# Shaping an antibody against ComFB

An arginine on a helix of the target sits among two acidic and three aromatic side chains from an antibody's heavy chain. It belongs to the late competence development protein ComFB from Spongiibacter, and our binder is an antibody Fv.

Target sequence: MFVVNEATNLMEALVAEEFDAVQVSQRYDHHYVQDLYCLTMNALQPRYVRFVEEARKALTTEERSLLSASIQQAIHDAHALLATERRRLHRQAL

Starting antibody: VH: EVQLVESGGGLVQPDGSLRLSCAVSGYSITSGYEWNWIRQAPGKGLEWVASVEYDGFAFYNPSVKGRITISRDDSKNTFYLQMNSLRAEDTAVYYCARDYDDDVPGALDVWGQGTLVTVSS VL: DIQLTQSPSSLSASVGDRVTITCRASQSVSLSGDNFLNWYQQKPGKAPKLLIYAASRLQSGVPSRFSGSGSGTDFTLTISSLQPEDFATYYCQQAYYPPGTFGQGTKVEIK

In silico complex, binder last:
Amino acid sequence: MFVVNEATNLMEALVAEEFDAVQVSQRYDHHYVQDLYCLTMNALQPRYVRFVEEARKALTTEERSLLSASIQQAIHDAHALLATERRRLHRQAL
Amino acid sequence: EVQLVESGGGLVQPDGSLRLSCAVSGYSITSGYEWNWIRQAPGKGLEWVASVEYDGFAFYNPSVKGRITISRDDSKNTFYLQMNSLRAEDTAVYYCARDYDDDVPGALDVWGQGTLVTVSS
Amino acid sequence: DIQLTQSPSSLSASVGDRVTITCRASQSVSLSGDNFLNWYQQKPGKAPKLLIYAASRLQSGVPSRFSGSGSGTDFTLTISSLQPEDFATYYCQQAYYPPGTFGQGTKVEIK
Repeated sequence: MFVVNEATNLMEALVAEEFDAVQVSQRYDHHYVQDLYCLTMNALQPRYVRFVEEARKALTTEERSLLSASIQQAIHDAHALLATERRRLHRQAL
Repeated sequence: EVQLVESGGGLVQPDGSLRLSCAVSGYSITSGYEWNWIRQAPGKGLEWVASVEYDGFAFYNPSVKGRITISRDDSKNTFYLQMNSLRAEDTAVYYCARDYDDDVPGALDVWGQGTLVTVSS
Repeated sequence: DIQLTQSPSSLSASVGDRVTITCRASQSVSLSGDNFLNWYQQKPGKAPKLLIYAASRLQSGVPSRFSGSGSGTDFTLTISSLQPEDFATYYCQQAYYPPGTFGQGTKVEIK
């Protein structure tokens, strides 16, 4: 077991909240959602914390607003990035 | 000389079912990026209905999800739209269209002539 | 979902006039210099025909009097000298992400 086992990226919880809020899993195929999540997460600055719930509660209203906007923009960009990458892969397989 | 030809339209009772076909000639369906169904109610604008991509990913307009299934049969060079639980608002001309994968992001470059679906009592 | 609003909804113009149609997206449909916005022409009783792709690229076989411009959320289709055969309805379409949405259409009538 690795000696560091209490670190969690807070952005995972916040992105999950945003995916739920816009109902991504109800709107898109399961595999599309997995790739969208990866692209979204990779576009965001990670925020490792030991205590996720306390870190979430410690966010001010201003901080939550800024993070939500950043996450919404990352999701928006991720759709186009995913479409572009899928076209590139299709061309290479031809 | 790529051609798409829709068939299977007609008059159907409410809550009925209908299967539309789009036969593709002059081009292999397996070479295209995305195959689309677009509909147009009488006197109204264009509405995207469903698409299926080269690897089988299907996307649906939320207004029809759960009632409509897009599929393809590569051996017949044809893709389909299965419509169930039809309602009056599904009355439209249904077009099939190709998304060509030559650096054109999402453009529908070849369209069929359309097939009319009428849902009435 | 990305919503597209065209202006005007209809217009009437004379042969030879310059016609401009706009399309406004509710969110940006541009990323890294790529514009995911296309224009189609539809004549009565006919299927739509692709005119412009990637906001500004003219499809093969389309007359050079058609042009497109814009980026982000604001896009324009221009017909530099309207011809009788340009009587049609014009649609913008975003291909940024599913569902691929269309504008409500702009009907162009020739006086």

Residues are numbered sequentially along each chain, not by an antibody numbering scheme. Every structure and outcome here comes from computation, and none has been checked in the laboratory.

That arginine is the target's Arg86. Initially, the heavy chain covers it along with Arg87, His90 and Arg91, while the light chain meets the target from His76 to Leu81. Both chains reach the stretch from Gln26 to Tyr32. We build each mutant on the current lead, the best design so far, and compare the two.

## 1. Heavy-chain Tyr54Asn and Asp101Met

Heavy-chain Tyr54 lies against the target's His90 and hydrogen-bonds to the Arg86 backbone. Heavy-chain Asp101 hydrogen-bonds to His90 and forms a salt bridge with Arg91.

The predicted loss is large. Asn54 finds no stable contact, Met101 only grazes Arg91, and the antibody shifts. Removing both a ring and a negative charge probably loosens this end of the interface.

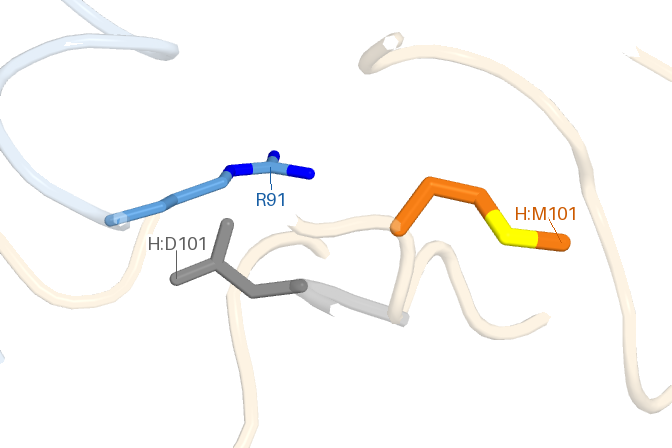
Heavy-chain Asp101Met near the target's Arg91, with the old binder overlaid on the new pose, the old side chain gray, the new one orange and target residues blue. Here and below, any dashes link polar atoms that lie close in one sampled model; the discussion ignores those that don't recur across predictions.

## 2. Heavy-chain Gly32Leu and light-chain Ser28Val

Both original residues hydrogen-bond through their backbones, Gly32 to the target's His90 and Ser28 to its His76.

Computed binding drops sharply. Val28 keeps its bond, but Leu32 hardly reaches His90, and light-chain Tyr96 loses its bond to the His76 backbone. Glycine may permit a loop shape that leucine cannot, though either mutation could be responsible.

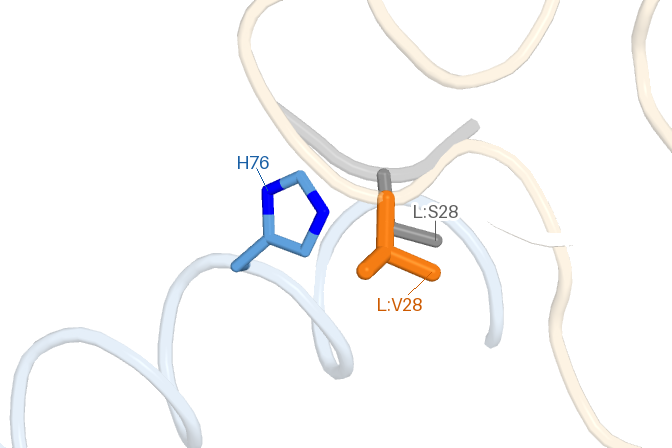
Light-chain Ser28Val beside the target's His76.

## 3. Heavy-chain Thr30Met and light-chain Tyr96Phe

Thr30 merely brushes the target's His90. Tyr96 rests on its His76 and Ala80 and hydrogen-bonds to the His76 backbone.

Predicted binding is essentially unchanged, so we keep the starting design. Met30 remains peripheral, and Phe96 preserves the packing without the hydrogen bond. The ring seems to matter more than its hydroxyl.

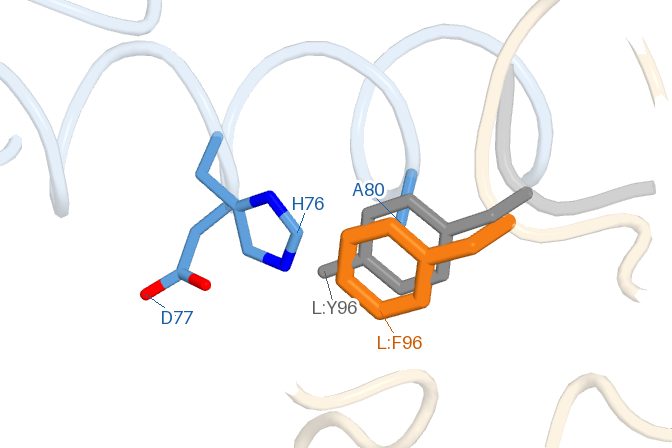
Light-chain Tyr96Phe with the target's His76, Asp77 and Ala80.

## 4. Heavy-chain Asp101Arg and light-chain Tyr96Thr

Asp101 engages the target's His90 and Arg91, while Tyr96 covers its His76 and Ala80.

This mutant is expected to be a much weaker binder. It yields no reliable pose, so we cannot read its contacts. Plausibly, the new arginine repels the target's arginines, while threonine is too small to replace a ring.

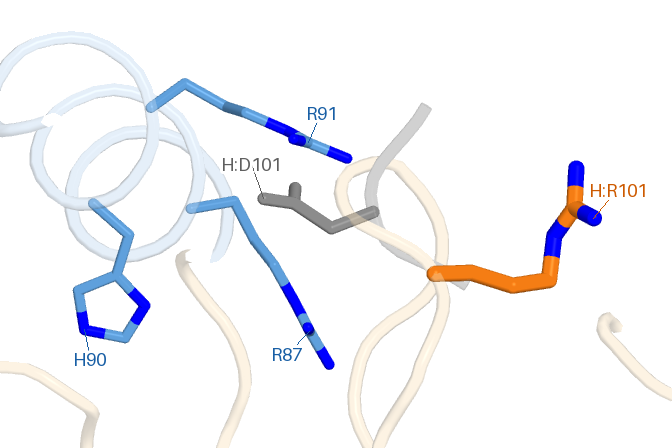
Heavy-chain Asp101Arg with the target's Arg87, His90 and Arg91.

## 5. Heavy-chain Ser31Tyr and Glu53Ser

Ser31 makes a backbone hydrogen bond to the target's His90, and Glu53 pairs with its Arg86.

Computed binding holds about level, and neither mutation is kept. Tyr31 retains the bond and reaches the target's Leu94. Ser53 gives up the salt bridge, but heavy-chain Tyr33 now hydrogen-bonds to Arg86, so gains and losses may cancel.

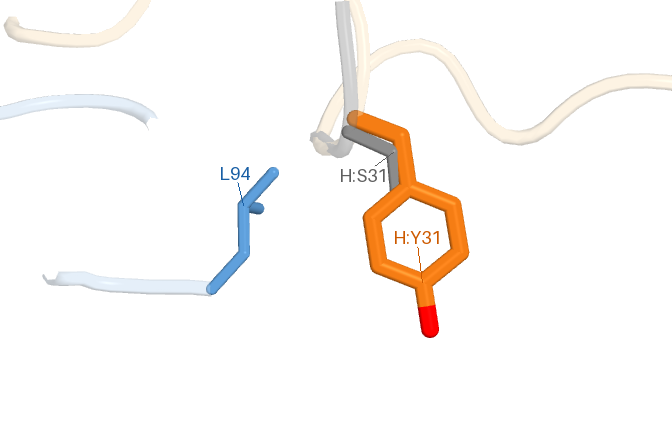
Heavy-chain Ser31Tyr beside the target's Leu94.

## 6. Heavy-chain Tyr54Gly and Val104Leu

Tyr54 contacts the target's Arg86 backbone and His90, whereas Val104 only skims its Arg87.

We see a large predicted loss, with no dependable pose. As in mutant 1, the missing Tyr54 ring is a likely contributor, although it is never removed alone.

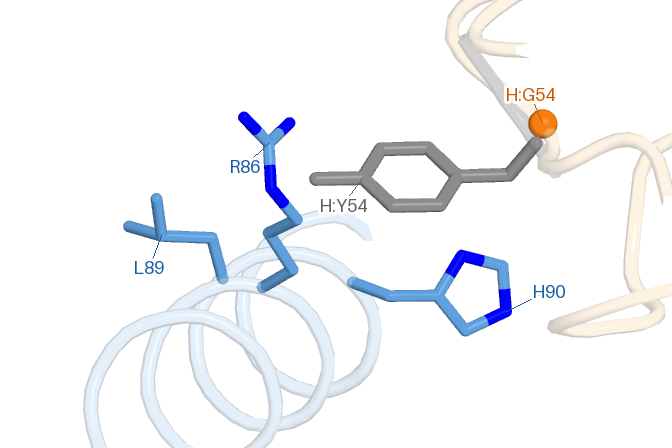
Heavy-chain Tyr54Gly with the target's Arg86, Leu89 and His90.

## 7. Light-chain Phe36Leu and Tyr97Trp

Phe36 sits against the target's Ala80, and Tyr97 against its His76 and His79.

Computed binding goes down. Trp97 keeps both histidines and bonds to the His76 backbone, but light-chain Tyr96 loses its own bond there. Leu36 makes no lasting contact, perhaps because leucine cannot reach as far as the ring.

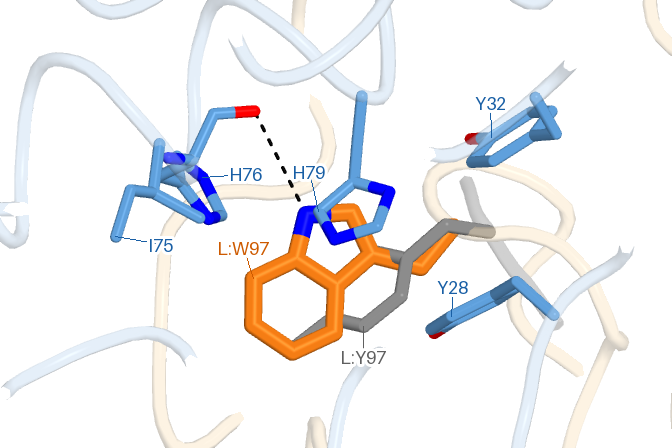
Light-chain Tyr97Trp with the target's Tyr28, Tyr32, His76 and His79.

## 8. Heavy-chain Tyr33Gly and Phe57Tyr

Tyr33 spans the target's Arg86, Arg87 and His90. Phe57 lies against its His31, Tyr32 and Arg86.

The expected result is a far weaker binder, whose position cannot be settled. Deleting the central Tyr33 ring is the likelier cause, but the added hydroxyl on Tyr57 may also count.

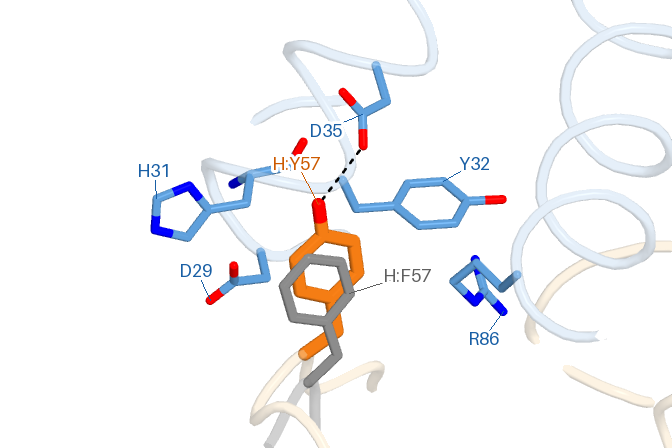
Heavy-chain Phe57Tyr with the target's Asp29, His31, Tyr32 and Arg86.

## 9. Heavy-chain Phe57Leu and light-chain Ser32Lys

Phe57 touches the target's His31, Tyr32 and Arg86, while Ser32 has no consistent partner.

The pair brings a predicted gain and becomes the current lead. Leu57 keeps Tyr32 and Arg86 but trades His31 for Asp29. Lys32 brushes the target's Leu81, and heavy-chain Pro105 settles against Arg87. A compact hydrophobic side chain may fit position 57 better, though the credit could be shared.

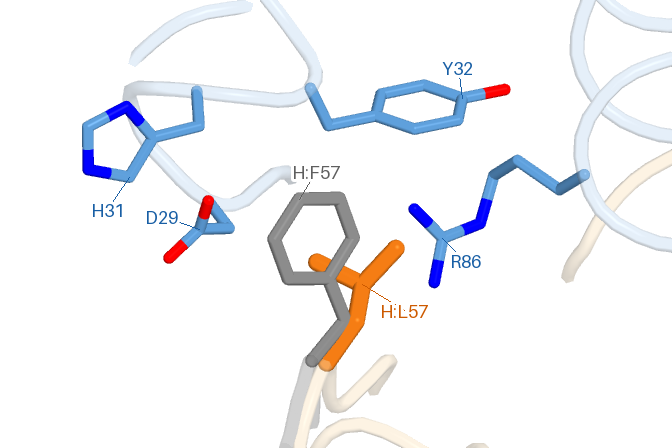
Heavy-chain Phe57Leu with the target's Asp29, His31, Tyr32 and Arg86.

## 10. Light-chain Tyr96Phe and Tyr97Thr

In the current lead, Tyr96 rests on the target's His76 and Ala80, and Tyr97 on its His79.

Computed binding goes up, and we carry both mutations forward. Phe96 extends its packing to the target's Asp77. Thr97 keeps His79, which light-chain Pro98 now touches too. Since Tyr96Phe appeared neutral in mutant 3, the smaller neighbor may be letting this loop sit closer.

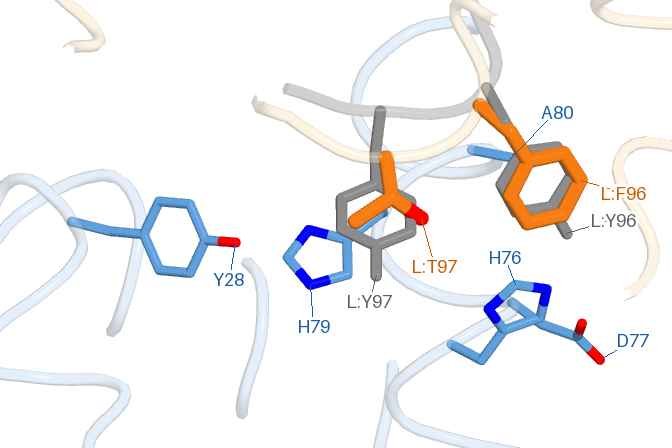
Light-chain Tyr96Phe and Tyr97Thr with the target's His76, Asp77, His79 and Ala80.

## 11. Heavy-chain Leu57Ser and light-chain Leu31Ser

Leu57 contacts the target's Asp29, Tyr32 and Arg86, and Leu31 its Asp77 and Leu81.

Predicted binding falls steeply. Ser57 hydrogen-bonds to Asp29 and Ser31 to Asp77, but their other contacts vanish, as does the salt bridge from light-chain Asp1 to the target's Arg27. Exposed hydrogen bonds, which compete with water, apparently cannot replace the leucines' packing.

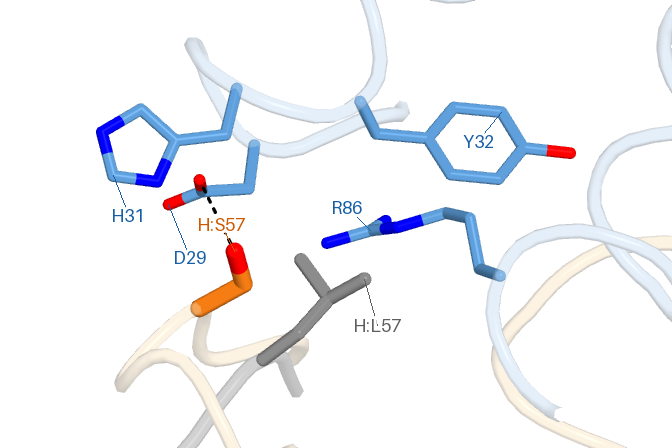
Heavy-chain Leu57Ser with the target's Asp29, His31, Tyr32 and Arg86.

## 12. Heavy-chain Leu57Phe and light-chain Thr97Gly

Leu57 sits among the target's Asp29, Tyr32 and Arg86, and Thr97 leans on its His79.

This mutant is expected to be a weaker binder. Phe57 returns to its original partners, and Gly97 nearly loses His79. That fits a preference for leucine at 57, for some side chain at 97, or both.

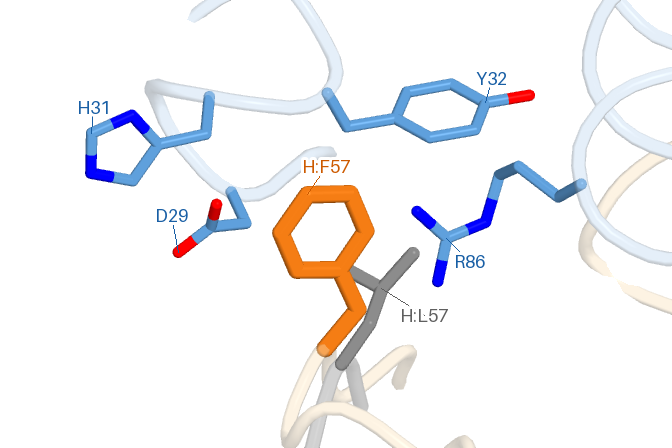
Heavy-chain Leu57Phe with the target's Asp29, His31, Tyr32 and Arg86.

## 13. Heavy-chain Tyr33His and Leu57Gly

Both original residues touch the target's Arg86. Tyr33 also covers its Arg87 and His90, and Leu57 its Asp29 and Tyr32.

A large predicted loss follows. His33 holds no stable contact, and Gly57 scarcely reaches Asp29. Shrinking both side chains probably leaves Arg86 poorly enclosed.

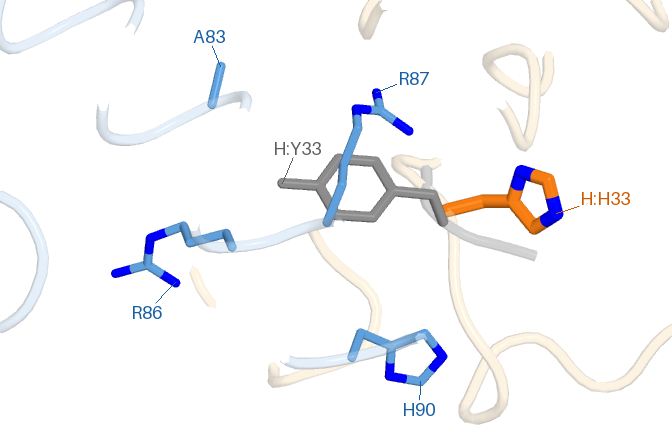
Heavy-chain Tyr33His with the target's Ala83, Arg86, Arg87 and His90.

## 14. Heavy-chain Asp55Ile and light-chain Phe36Tyr

Asp55 forms a salt bridge with the target's Arg86, and Phe36 rests on its Ala80.

Computed binding goes down a long way. Ile55 has no regular partner, while Tyr36 keeps Ala80 and adds a hydrogen bond to the target's Thr84. New hydrogen bonds appear elsewhere too, so the lost charge pair is the more plausible cause.

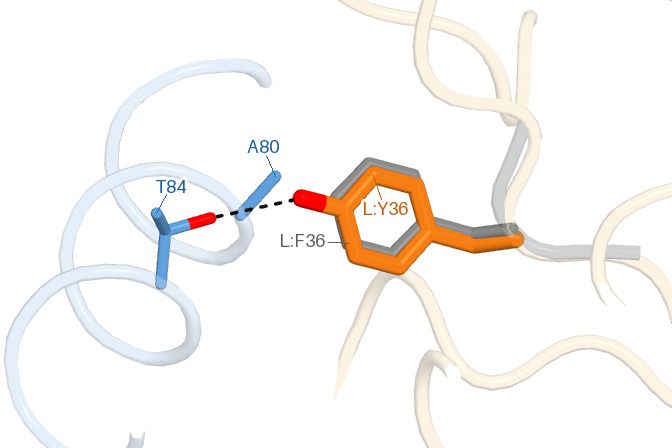
Light-chain Phe36Tyr with the target's Ala80 and Thr84.

## 15. Light-chain Ser28Thr and Phe96Leu

The Ser28 backbone bonds to the target's His76, and Phe96 covers its His76, Asp77 and Ala80.

We get a much weaker predicted binder. Thr28 loses the bond, Leu96 retains only Ala80, and light-chain Phe36 lets go of that alanine. The hold on His76 seems to suffer from both sides.

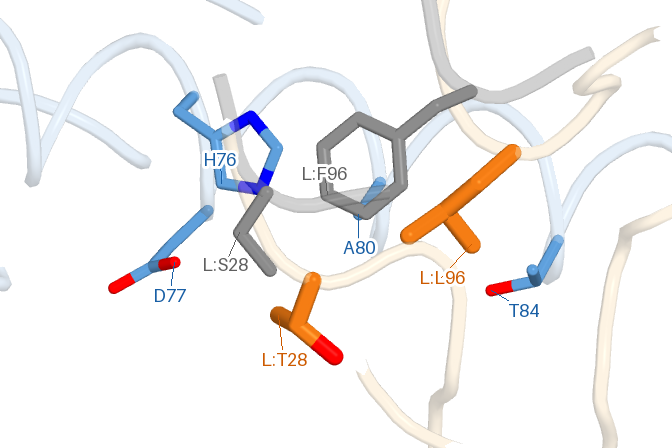
Light-chain Phe96Leu and Ser28Thr with the target's His76, Asp77, Ala80 and Thr84.

## 16. Light-chain Ser28Gly and Pro99Glu

Ser28 makes its backbone bond to the target's His76, while Pro99 only grazes its Arg27.

This pair is expected to give a stronger binder and becomes the current lead. Gly28 preserves the bond. Glu99 forms a salt bridge with Arg27 and hydrogen-bonds to the target's Tyr28, which light-chain Pro98 releases. Light-chain Phe96 also gains a backbone bond to Ala80. The new charge pair is an appealing explanation, though glycine's flexibility may help.

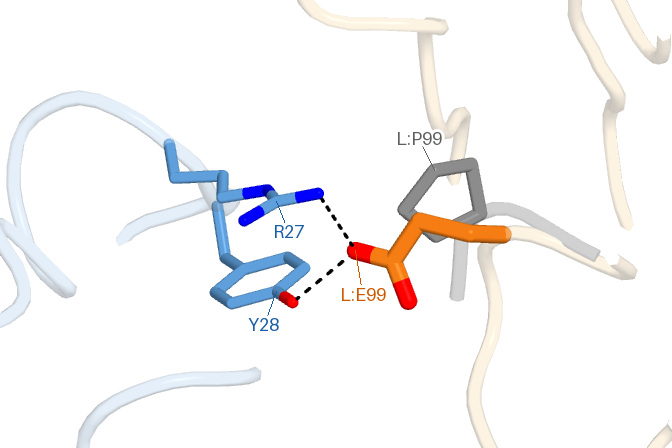
Light-chain Pro99Glu with the target's Arg27 and Tyr28.

## 17. Heavy-chain Tyr33His and Gly106Ser

Tyr33 lies across the target's Arg86, Arg87 and His90, and Gly106 just skims Arg87.

The predicted loss is severe. Neither new residue maintains contact, the pose moves, and heavy-chain Glu53, Asp55 and Leu57 all lose Arg86. Together with mutant 13, this suggests that histidine cannot supply the broad surface tyrosine offers here.

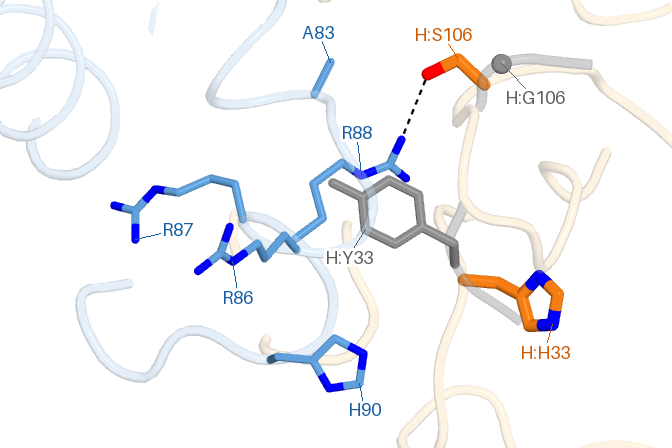
Heavy-chain Tyr33His and Gly106Ser with the target's Ala83, Arg86, Arg87 and His90.

## What this target wants

The best design is mutant 16, which carries heavy-chain Phe57Leu and light-chain Ser28Gly, Ser32Lys, Tyr96Phe, Tyr97Thr and Pro99Glu. It is expected to bind far more strongly than the starting antibody, and its interface is modelled with confidence.

Final antibody: VH: EVQLVESGGGLVQPDGSLRLSCAVSGYSITSGYEWNWIRQAPGKGLEWVASVEYDGLAFYNPSVKGRITISRDDSKNTFYLQMNSLRAEDTAVYYCARDYDDDVPGALDVWGQGTLVTVSS VL: DIQLTQSPSSLSASVGDRVTITCRASQGVSLKGDNFLNWYQQKPGKAPKLLIYAASRLQSGVPSRFSGSGSGTDFTLTISSLQPEDFATYYCQQAFTPEGTFGQGTKVEIK

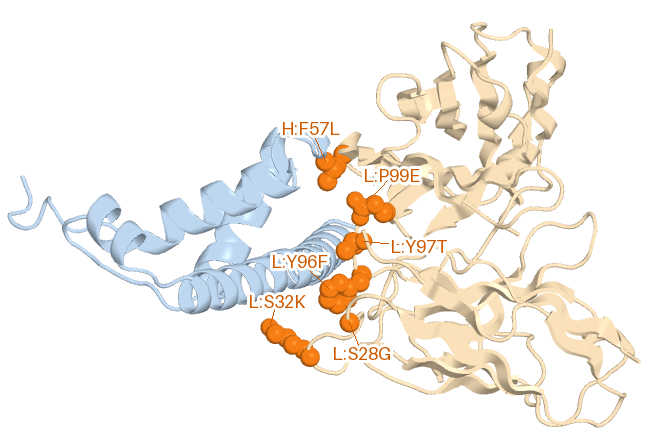
The whole final complex, with the target pale blue, the binder pale orange and side chains that differ from the start as orange spheres.

Because the mutations came in pairs, each preference is an inference. The predictions favor acids facing the target's arginines: heavy-chain Asp55 at Arg86, Asp99 at Arg87 and Asp101 at Arg91, and light-chain Glu99 at Arg27. Heavy-chain Glu53 looks more negotiable.

They also favor broad rings along the helix, with heavy-chain Tyr33 and Tyr54 around the target's His90, and light-chain Phe36 and Phe96 at its Ala80. Leucine suits heavy-chain 57 and light-chain 31, threonine suits light-chain 97, and glycine suits heavy-chain 32 and light-chain 28.

The predictions argue against shrinking those rings, trading the leucines' packing for small polar groups, or removing or reversing the negative charge at heavy-chain 55 and 101.